Recognition of an ImmA/IrrE family metallo-endopeptidase by a nanobody

A protein surface that mixes nonpolar and charged groups poses a problem of compromise: a partner must cover the hydrocarbon while compensating the polar atoms that it takes out of water. The site studied here, on an ImmA/IrrE family metallo-endopeptidase from Clostridia, was of this kind, with strands bordered by loops bearing aromatic, acidic and basic side chains. The binder was a nanobody (VHH) of 114 residues. All structures and effects on binding were computed, and none was measured.

Target sequence: MNIELIKEKVRLVKLSHEGKSIIEIFRDLNFVIGYLDNNYPYINETKGCNIKTTKLRAVLLNPNLCENELTEVLTHELGHVYVHPNINTFKIHEIDPVWVKHLELEADTFASEYLLDDDIFEKYIDLSFEQLASELGISTHLVMLKFNNLSNDKKKELEEIYINNYSLFNSI

Starting nanobody: QVQLQESGGGLVQAGGSLRLSCAASGSISNAESVGWYRQAPGKQREFVAISTEEPPFYAGSVKGRFTISRDNAKNTVYLQMNSLEPEDTAVYYCNVDLNRQEYWGQGTQVTVSA

Backbone model:
């Protein structure tokens, strides 16, 4: 995974769409927003996906998705749009499972970088990763990805604080 | 060359149901997609329901109320519309994407009174 490429794509998206919600960004990209049928074969393991053809661009949500999951799921799918422009995640089950894991990690990394500022851990120094995730309404997985993708200097600084007072690693 | 003819529109009270039909002049069994769009007065045409080779997907405004289906033997696409609301008032268009060509019907009016 090329983390610096993903960070650059996040930076460019934020510049190009300053002040816009994720939904507004999808609309600017000519995506319709739709909902999967409950009879979709993979409905129980799919929170969202996208389809891109010559005539249709759609981001598709699980109809049973909780409201508080919407931002993370849409930002993850936006990651696929910018990092994997030639992949229809609607058909992701036709792809090699090992390759799928790489694609999903890259989309999660995009979402983590998009939703969390580099100074987020300083702002919430007293919270575990799990408490921070709950405060922000996102998964602990994305919080952990953000921390792991910080510069080595930033990670050392934060780890010294947590060793002395608290441990971020207790939030696993 | 495929021609599409919608039928089943009309006037209905809020909470009611209608079933739209779209008869194709030729086979649609190999269509890449079939779908329904709608256009209310003064608004842009919007997606309602699309069926591909996979199970269908729907616009948020009709989720849980509308169901698209098709009968390939009859070359017909259906839209079952339940729990209709005044905001569903529009001209409904059938759309088929077949052999990289896009086909549209002439539309059928649906009017939902309060």
């Amino acid at each position: 995974m090329n983390i610096e490429l993903i960070k650059e794509k996040v930076r460019l998206v934020k510049l190009s769409h300053e002040g816009k919600s994720i939904i507004e960004i999808f609309r600017d990209l000519n995506f319709v927003i739709g909902y999967l049928d409950n009879n979709y074969p993979y409905i129980n393991e799919t929170k969202g996906c996208n389809i891109k053809t010559t005539k249709l661009r759609a981001v598709l949500l699980n109809p049973n998705l909780c409201e508080n999951e919407l931002t993370e799921v849409l930002t993850h799918e936006l990651g696929h749009v910018y990092v994997h422009p030639n992949i229809n995640t609607f058909k992701i089950h036709e792809i090699d499972p090992v390759w799928v894991k790489h694609l999903e990690l890259e989309a999660d990394t995009f979402a983590s970088e998009y939703l969390l500022d580099d100074d987020i851990f300083e702002k919430y120094i007293d919270l575990s990763f799990e408490q921070l995730a709950s405060e922000l309404g996102i998964s602990t997985h994305l919080v952990m990805l953000k921390f792991n993708n910080l510069s080595n200097d930033k990670k050392k600084e934060l780890e010294e604080i947590y060793i002395n007072n608290y441990s971020l690693f207790n939030s696993i | 060359q495929v021609q599409l003819q919608e039928s089943g529109g009309g006037l209905v009270q809020a909470g009611g149901s209608l079933r739209l039909s779209c008869a194709a002049s030729g086979s649609i069994s190999n269509a890449e997609s079939v779908g329904w769009y709608r256009q209310a007065p003064g608004k842009q045409r919007e997606f309602v329901a699309i069926s591909t080779e996979e199970p269908p997907f729907y616009a948020g405004s009709v989720k849980g109320r509308f169901t698209i289906s098709r009968d390939n033997a009859k070359n017909t696409v259906y839209l079952q519309m339940n729990s209709l609301e005044p905001e569903d008032t529009a001209v409904y268009y059938c759309n088929v994407d077949l052999n990289r060509q896009e086909y549209w019907g002439q539309g059928t009016q649906v009017t939902v009174s309060a």

Residues are numbered sequentially along each chain, not by an antibody convention. In the starting model, the nanobody's CDR2 loop ran alongside target Y35 and D37 and touched target Y40, L56, L60 and F90. Framework residues F47 and K63 lay against the neighboring surface, and D97 of CDR3 formed a salt bridge with target K55. Each trial altered the parent sequence, meaning the best design up to that point, and was compared with it. All changes were in the nanobody.

1. With F57L/R100D, in CDR2 and CDR3 respectively, predicted affinity fell sharply. Nanobody F57 had rested on target L56 and L60, whereas R100 had only grazed target T54. The variant could not be placed on the target with confidence, so its contacts were unknown. Leucine may have been too small to replace the ring, but the two changes were not separated. Neither was kept.

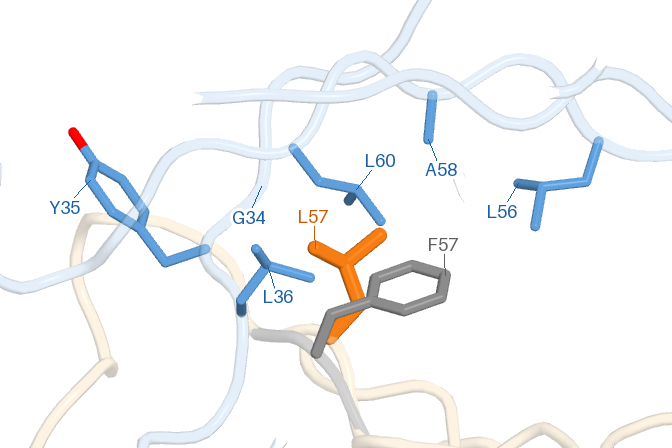
F57L, laid onto the parent's pose near target L56, A58 and L60, with the old side chain gray, the new one orange and target residues blue. Throughout, dashed lines are the polar contacts of just the one model drawn; some don't hold up in repeat predictions, and the text doesn't count them.

2. Q101R, in CDR3, left predicted binding essentially unchanged. Neither glutamine nor arginine made a persistent contact with the target, so the added positive charge presumably remained in water. The parent sequence was retained.

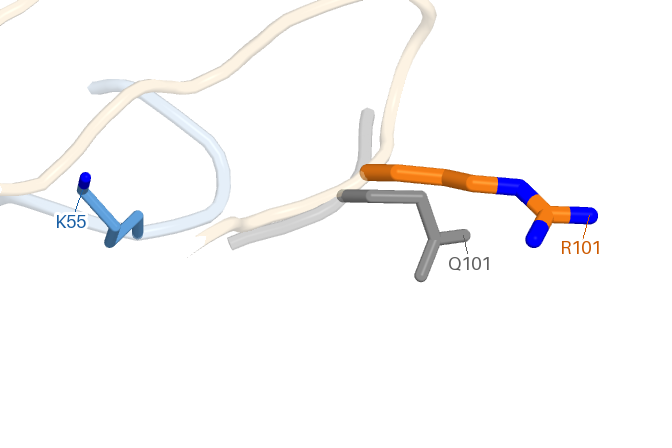
Q101R and target K55.

3. The CDR3 variant E102I scored level with the parent sequence. The glutamate had barely reached target K55, and the isoleucine found no steady partner. Elsewhere, nanobody F57 gained contact with target A58 while nanobody K63 ceased to pack on target P63. The acid at position 102 appeared dispensable, but the change offered no advantage and was set aside.

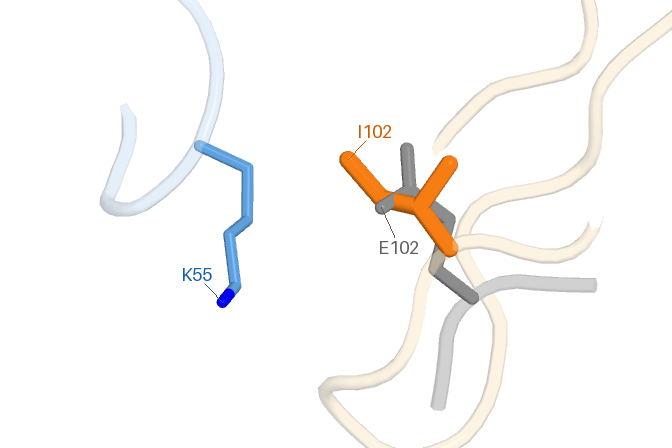
E102I and target K55.

4. F57L/Y58W, at adjacent CDR2 positions, was predicted to weaken binding greatly. In the parent, nanobody Y58 had joined its backbone to that of target Y35 by a hydrogen bond and lain against target D37, while F57 covered the target leucines. Again no reliable pose emerged. F57L was common to this trial and the first, which cast suspicion on it, although the bulk of tryptophan could also have contributed. The variant was discarded.

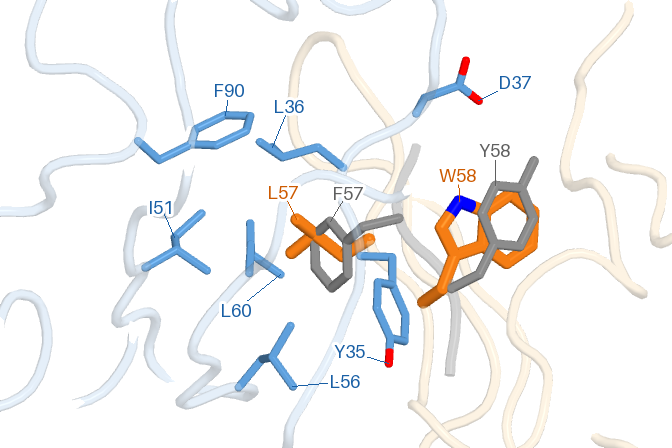
F57L/Y58W near target Y35, D37, L56 and L60.

5. Predicted affinity rose with R100D/E102K in CDR3. In place of two glancing contacts, nanobody D100 made a backbone hydrogen bond to target K55, and nanobody K102 packed against the same lysine. Further away, nanobody E32 gained a hydrogen bond to target T54, and nanobody E53 a salt bridge with target K91. Exchanging arginine for aspartate beside a lysine was electrostatically reasonable, though the credit could not be divided between the changes. The result also made R100D the less likely cause of the loss in trial 1. This variant became the parent sequence.

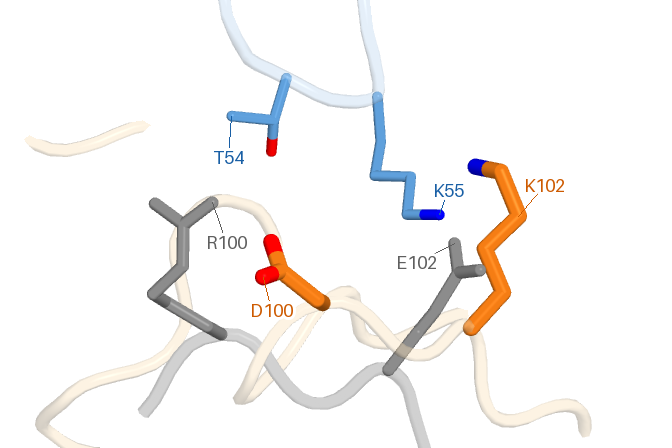
R100D/E102K beside target T54 and K55.

6. P55I, in CDR2, gave a higher predicted affinity. The proline had lain against target Y40 and P41, whereas the isoleucine lay between target Y40 and F90. Nanobody T52 also reached target F90, and nanobody E54 drew away from that ring and from the like charge of target E94. The branched hydrocarbon probably suited the aromatic surroundings better than the compact proline ring, and the loop's adjustment may have helped. Because it was made alone, this change could be credited with the gain, and it was carried forward.

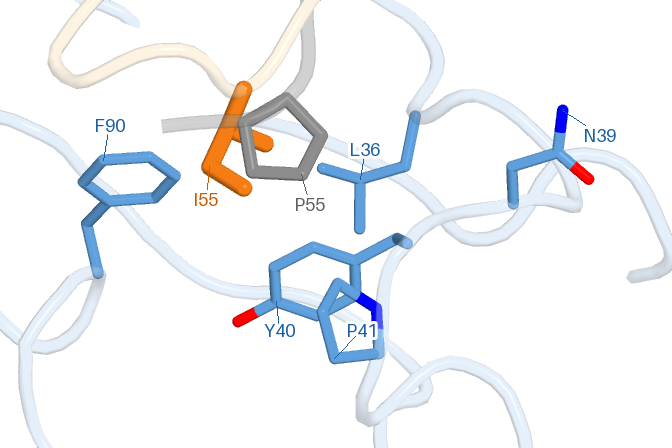
P55I near target L36, Y40, P41 and F90.

7. Predicted binding was improved by P56I/K102V, which altered CDR2 and CDR3 together. In this parent, nanobody P56 had only skirted target Y35, L36 and D37. The isoleucine packed on target D37 and restored a backbone hydrogen bond to it that had been present in the starting model. V102 lay against target K55, giving up the hydrogen bond that K102 had by then made to its backbone. Nanobody E54 returned to target F90 and took over the salt bridge with target K91 from E53, at the price of approaching target E94 again. Removing proline may have let the loop pair more comfortably with the target backbone, but neither change was isolated. Both entered the parent sequence.

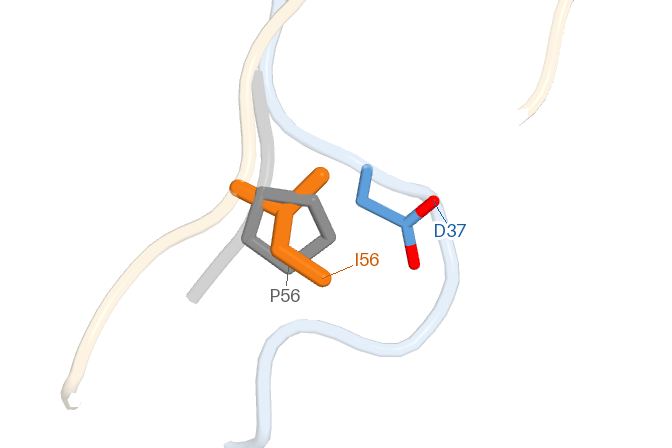
P56I beside target D37.

8. F57G/Y58G, which removed two CDR2 side chains, scored far below the parent sequence. Nanobody F57 had covered target L56, A58 and L60, but glycine scarcely touched the surface. G58 preserved the backbone hydrogen bond to target Y35 while losing the tyrosine's packing and hydrogen bond with target D37. The nanobody shifted, and its E54 parted from target F90 and K91. Backbone pairing was apparently insufficient without the rings, and the flexibility of glycine may have added to the cost. The changes were rejected.

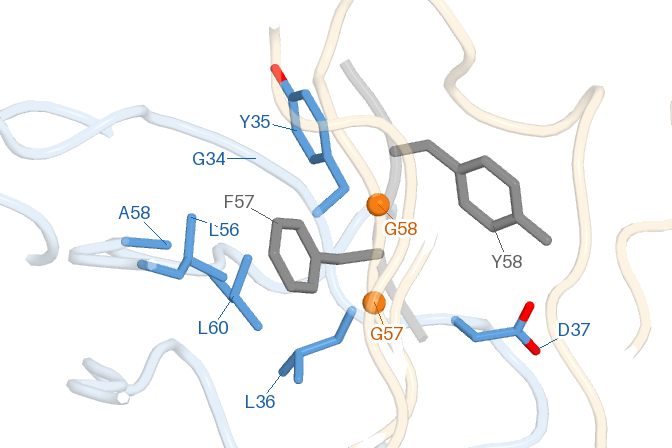
F57G/Y58G near target Y35, D37, L56, A58 and L60.

9. V102R made no appreciable difference to predicted affinity. The CDR3 arginine exchanged valine's packing on target K55 for a hydrogen bond to its backbone, and nanobody D97 lost its salt bridge to that lysine. Either these effects balanced or each was small. Valine stayed in place.

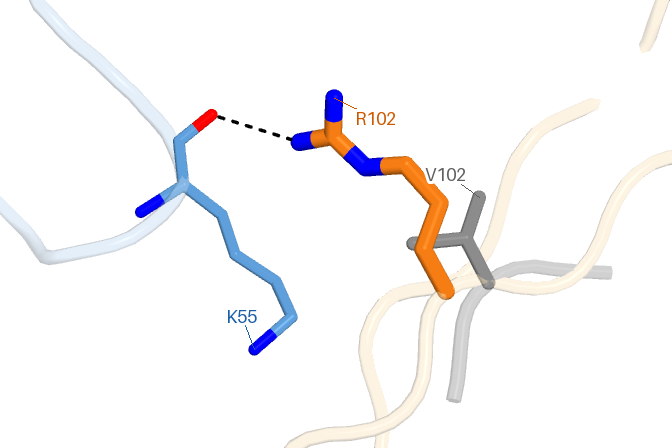
V102R and target K55.

10. Predicted binding was reduced by I55S/D100N, in CDR2 and CDR3. Nanobody I55 had by now been in contact with target L36, Y40, L60 and F90, of which serine retained only F90. Asparagine lost the backbone hydrogen bond and salt bridge that D100 had made with target K55. The salt bridge from nanobody D97 and the hydrogen bond from nanobody Y58 to target D37 also disappeared. Poorer filling of the nonpolar hollow and looser attachment at the lysine were both plausible causes, and neither change was adopted.

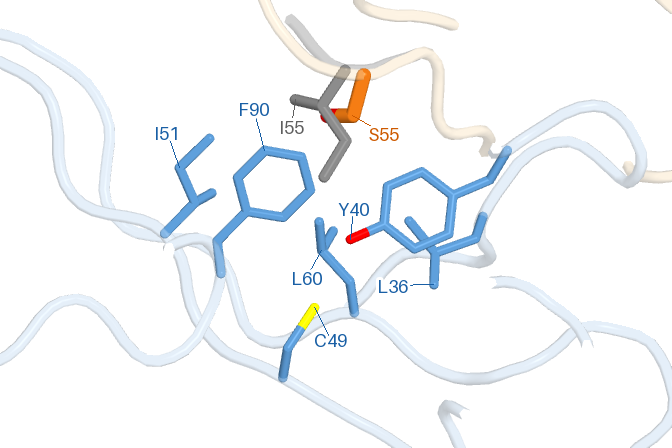
I55S near target L36, Y40, L60 and F90.

11. With D97S/Q101M in CDR3, predicted affinity held roughly steady. Serine gave up the aspartate's packing and salt bridge with target K55, and methionine, like glutamine, only brushed that residue. The ion pair from position 97 thus seemed expendable, perhaps because water competes well for exposed charges and nanobody D100 remained nearby. The parent sequence stood.

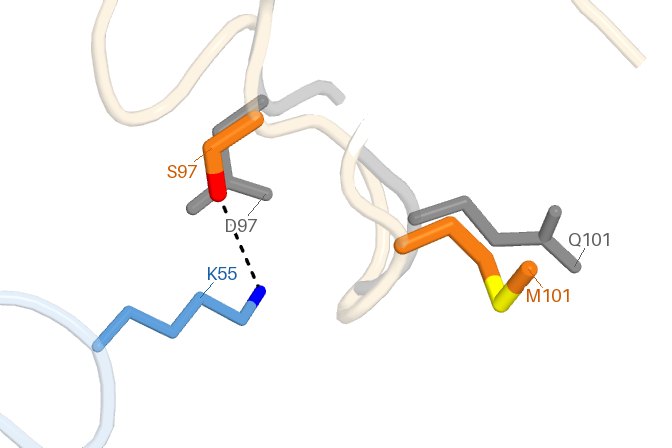
D97S/Q101M and target K55.

12. Lengthening the CDR3 acid by D100E left predicted binding about the same. The glutamate kept the backbone hydrogen bond to target K55 but did not reproduce the salt bridge. This suggested that the placement of the backbone, or simply a nearby negative charge, mattered more than an exact ion pair. Aspartate was retained.

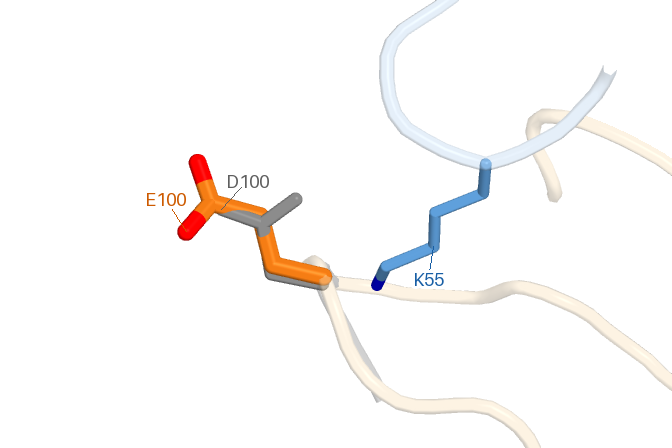
D100E and target K55.

13. Y58F/D97T, in CDR2 and CDR3, scored alongside the parent sequence. Phenylalanine maintained the backbone hydrogen bond to target Y35 and the packing on target D37, losing only the hydrogen bond to the latter. Threonine lay against target K55 without a salt bridge, and nanobody D100 gained a hydrogen bond to target T54. The tyrosine hydroxyl appeared unnecessary so long as the ring remained. The variant was not carried forward.

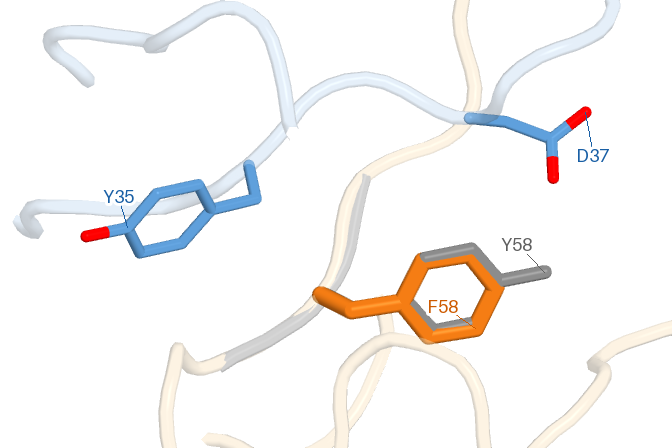
Y58F beside target Y35 and D37.

14. Predicted affinity was much lower for the CDR2 pair I50K/Y58L. Nanobody I50 had packed on target L56, which lysine hardly reached. L58 still paired with the backbone of target Y35 and touched target D37, but without the hydrogen bond to that aspartate. Nanobody D100 lost its backbone hydrogen bond to target K55, and a new salt bridge from nanobody E32 to that lysine evidently did not compensate. Placing a charge beside a nonpolar patch and removing an aromatic ring could each have been costly. Both changes were dropped.

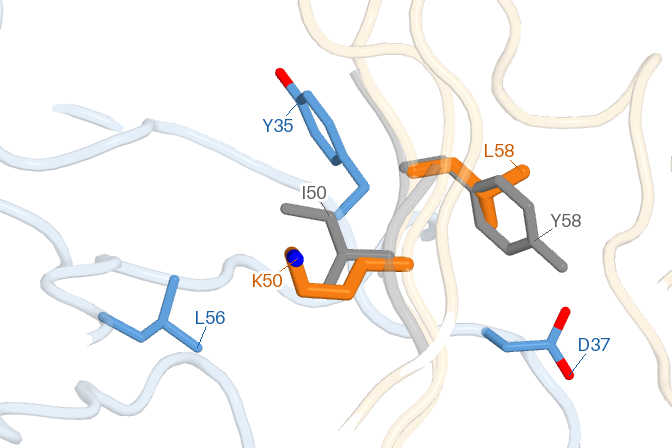
I50K/Y58L near target Y35, D37 and L56.

15. E54L/Y58L, also within CDR2, was predicted to weaken binding substantially. L54 still lay on target F90 and avoided the repulsion from target E94, but forfeited the salt bridge to target K91. L58 kept its backbone hydrogen bond to target Y35 and lost its hold on target D37. Taken with the preceding trials, this suggested that leucine was a poor substitute for a flat ring at position 58, although Y58L was never examined alone. The parent sequence was kept.

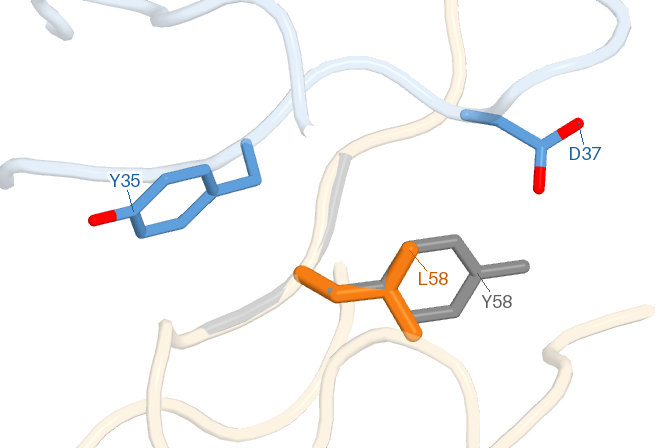
Y58L beside target Y35 and D37.

16. For I55W/Q101W, in CDR2 and CDR3, predicted affinity dropped steeply. W55 touched target L36, Y40 and L60, as isoleucine had, and reached target I51 in place of F90. Nanobody I50 lost contact with target L56, and nanobody E54 with target F90. W101 remained at the fringe of target K55. Since position 101 had tolerated other changes, the likelier explanation was that an oversized ring at position 55 displaced its neighbors. The variant was rejected.

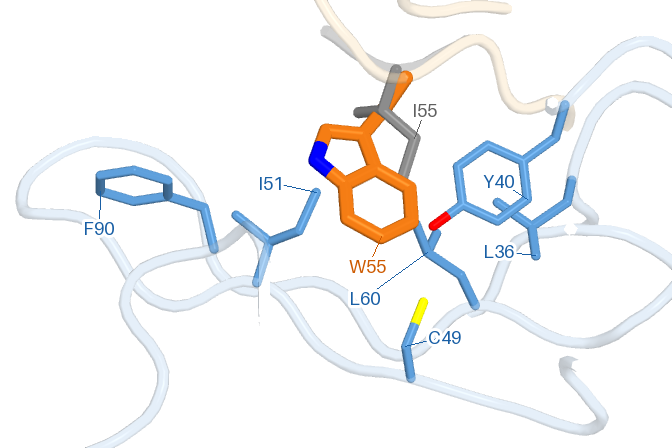
I55W near target L36, Y40, I51, L60 and F90.

The best design overall was that of trial 7, which differed from the start by P55I/P56I/R100D/E102V. Its predicted affinity was far higher than that of the starting nanobody, and its interface was modelled with confidence.

Final nanobody: QVQLQESGGGLVQAGGSLRLSCAASGSISNAESVGWYRQAPGKQREFVAISTEEIIFYAGSVKGRFTISRDNAKNTVYLQMNSLEPEDTAVYYCNVDLNDQVYWGQGTQVTVSA

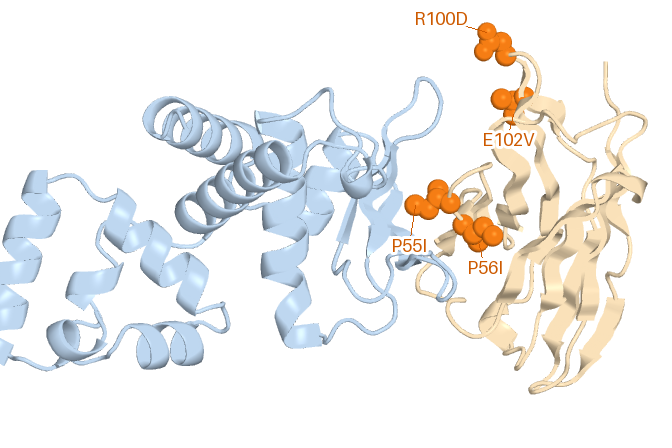
The final complex, with the target pale blue, the nanobody pale orange and the side chains that differ from the start shown as orange spheres.

For this target, the predictions favored an interface carried by nanobody positions 55 to 58. Position 55 was best served by a medium-sized hydrophobe, isoleucine, among target L36, Y40, L60 and F90. Isoleucine at 56 accompanied backbone pairing with target D37. The favored designs kept phenylalanine at 57, over target L56, A58 and L60, and tyrosine or phenylalanine at 58, beside target Y35 and D37. They also retained nonpolar I50 against target L56 and acidic E54 near target K91. In CDR3, either acid at position 100 suited target K55, while positions 97, 101 and 102 accepted varied side chains. The changes to avoid, inferred from variants with paired changes, were serine or tryptophan at 55, leucine or glycine in place of either ring at 57 and 58, and a charge at 50.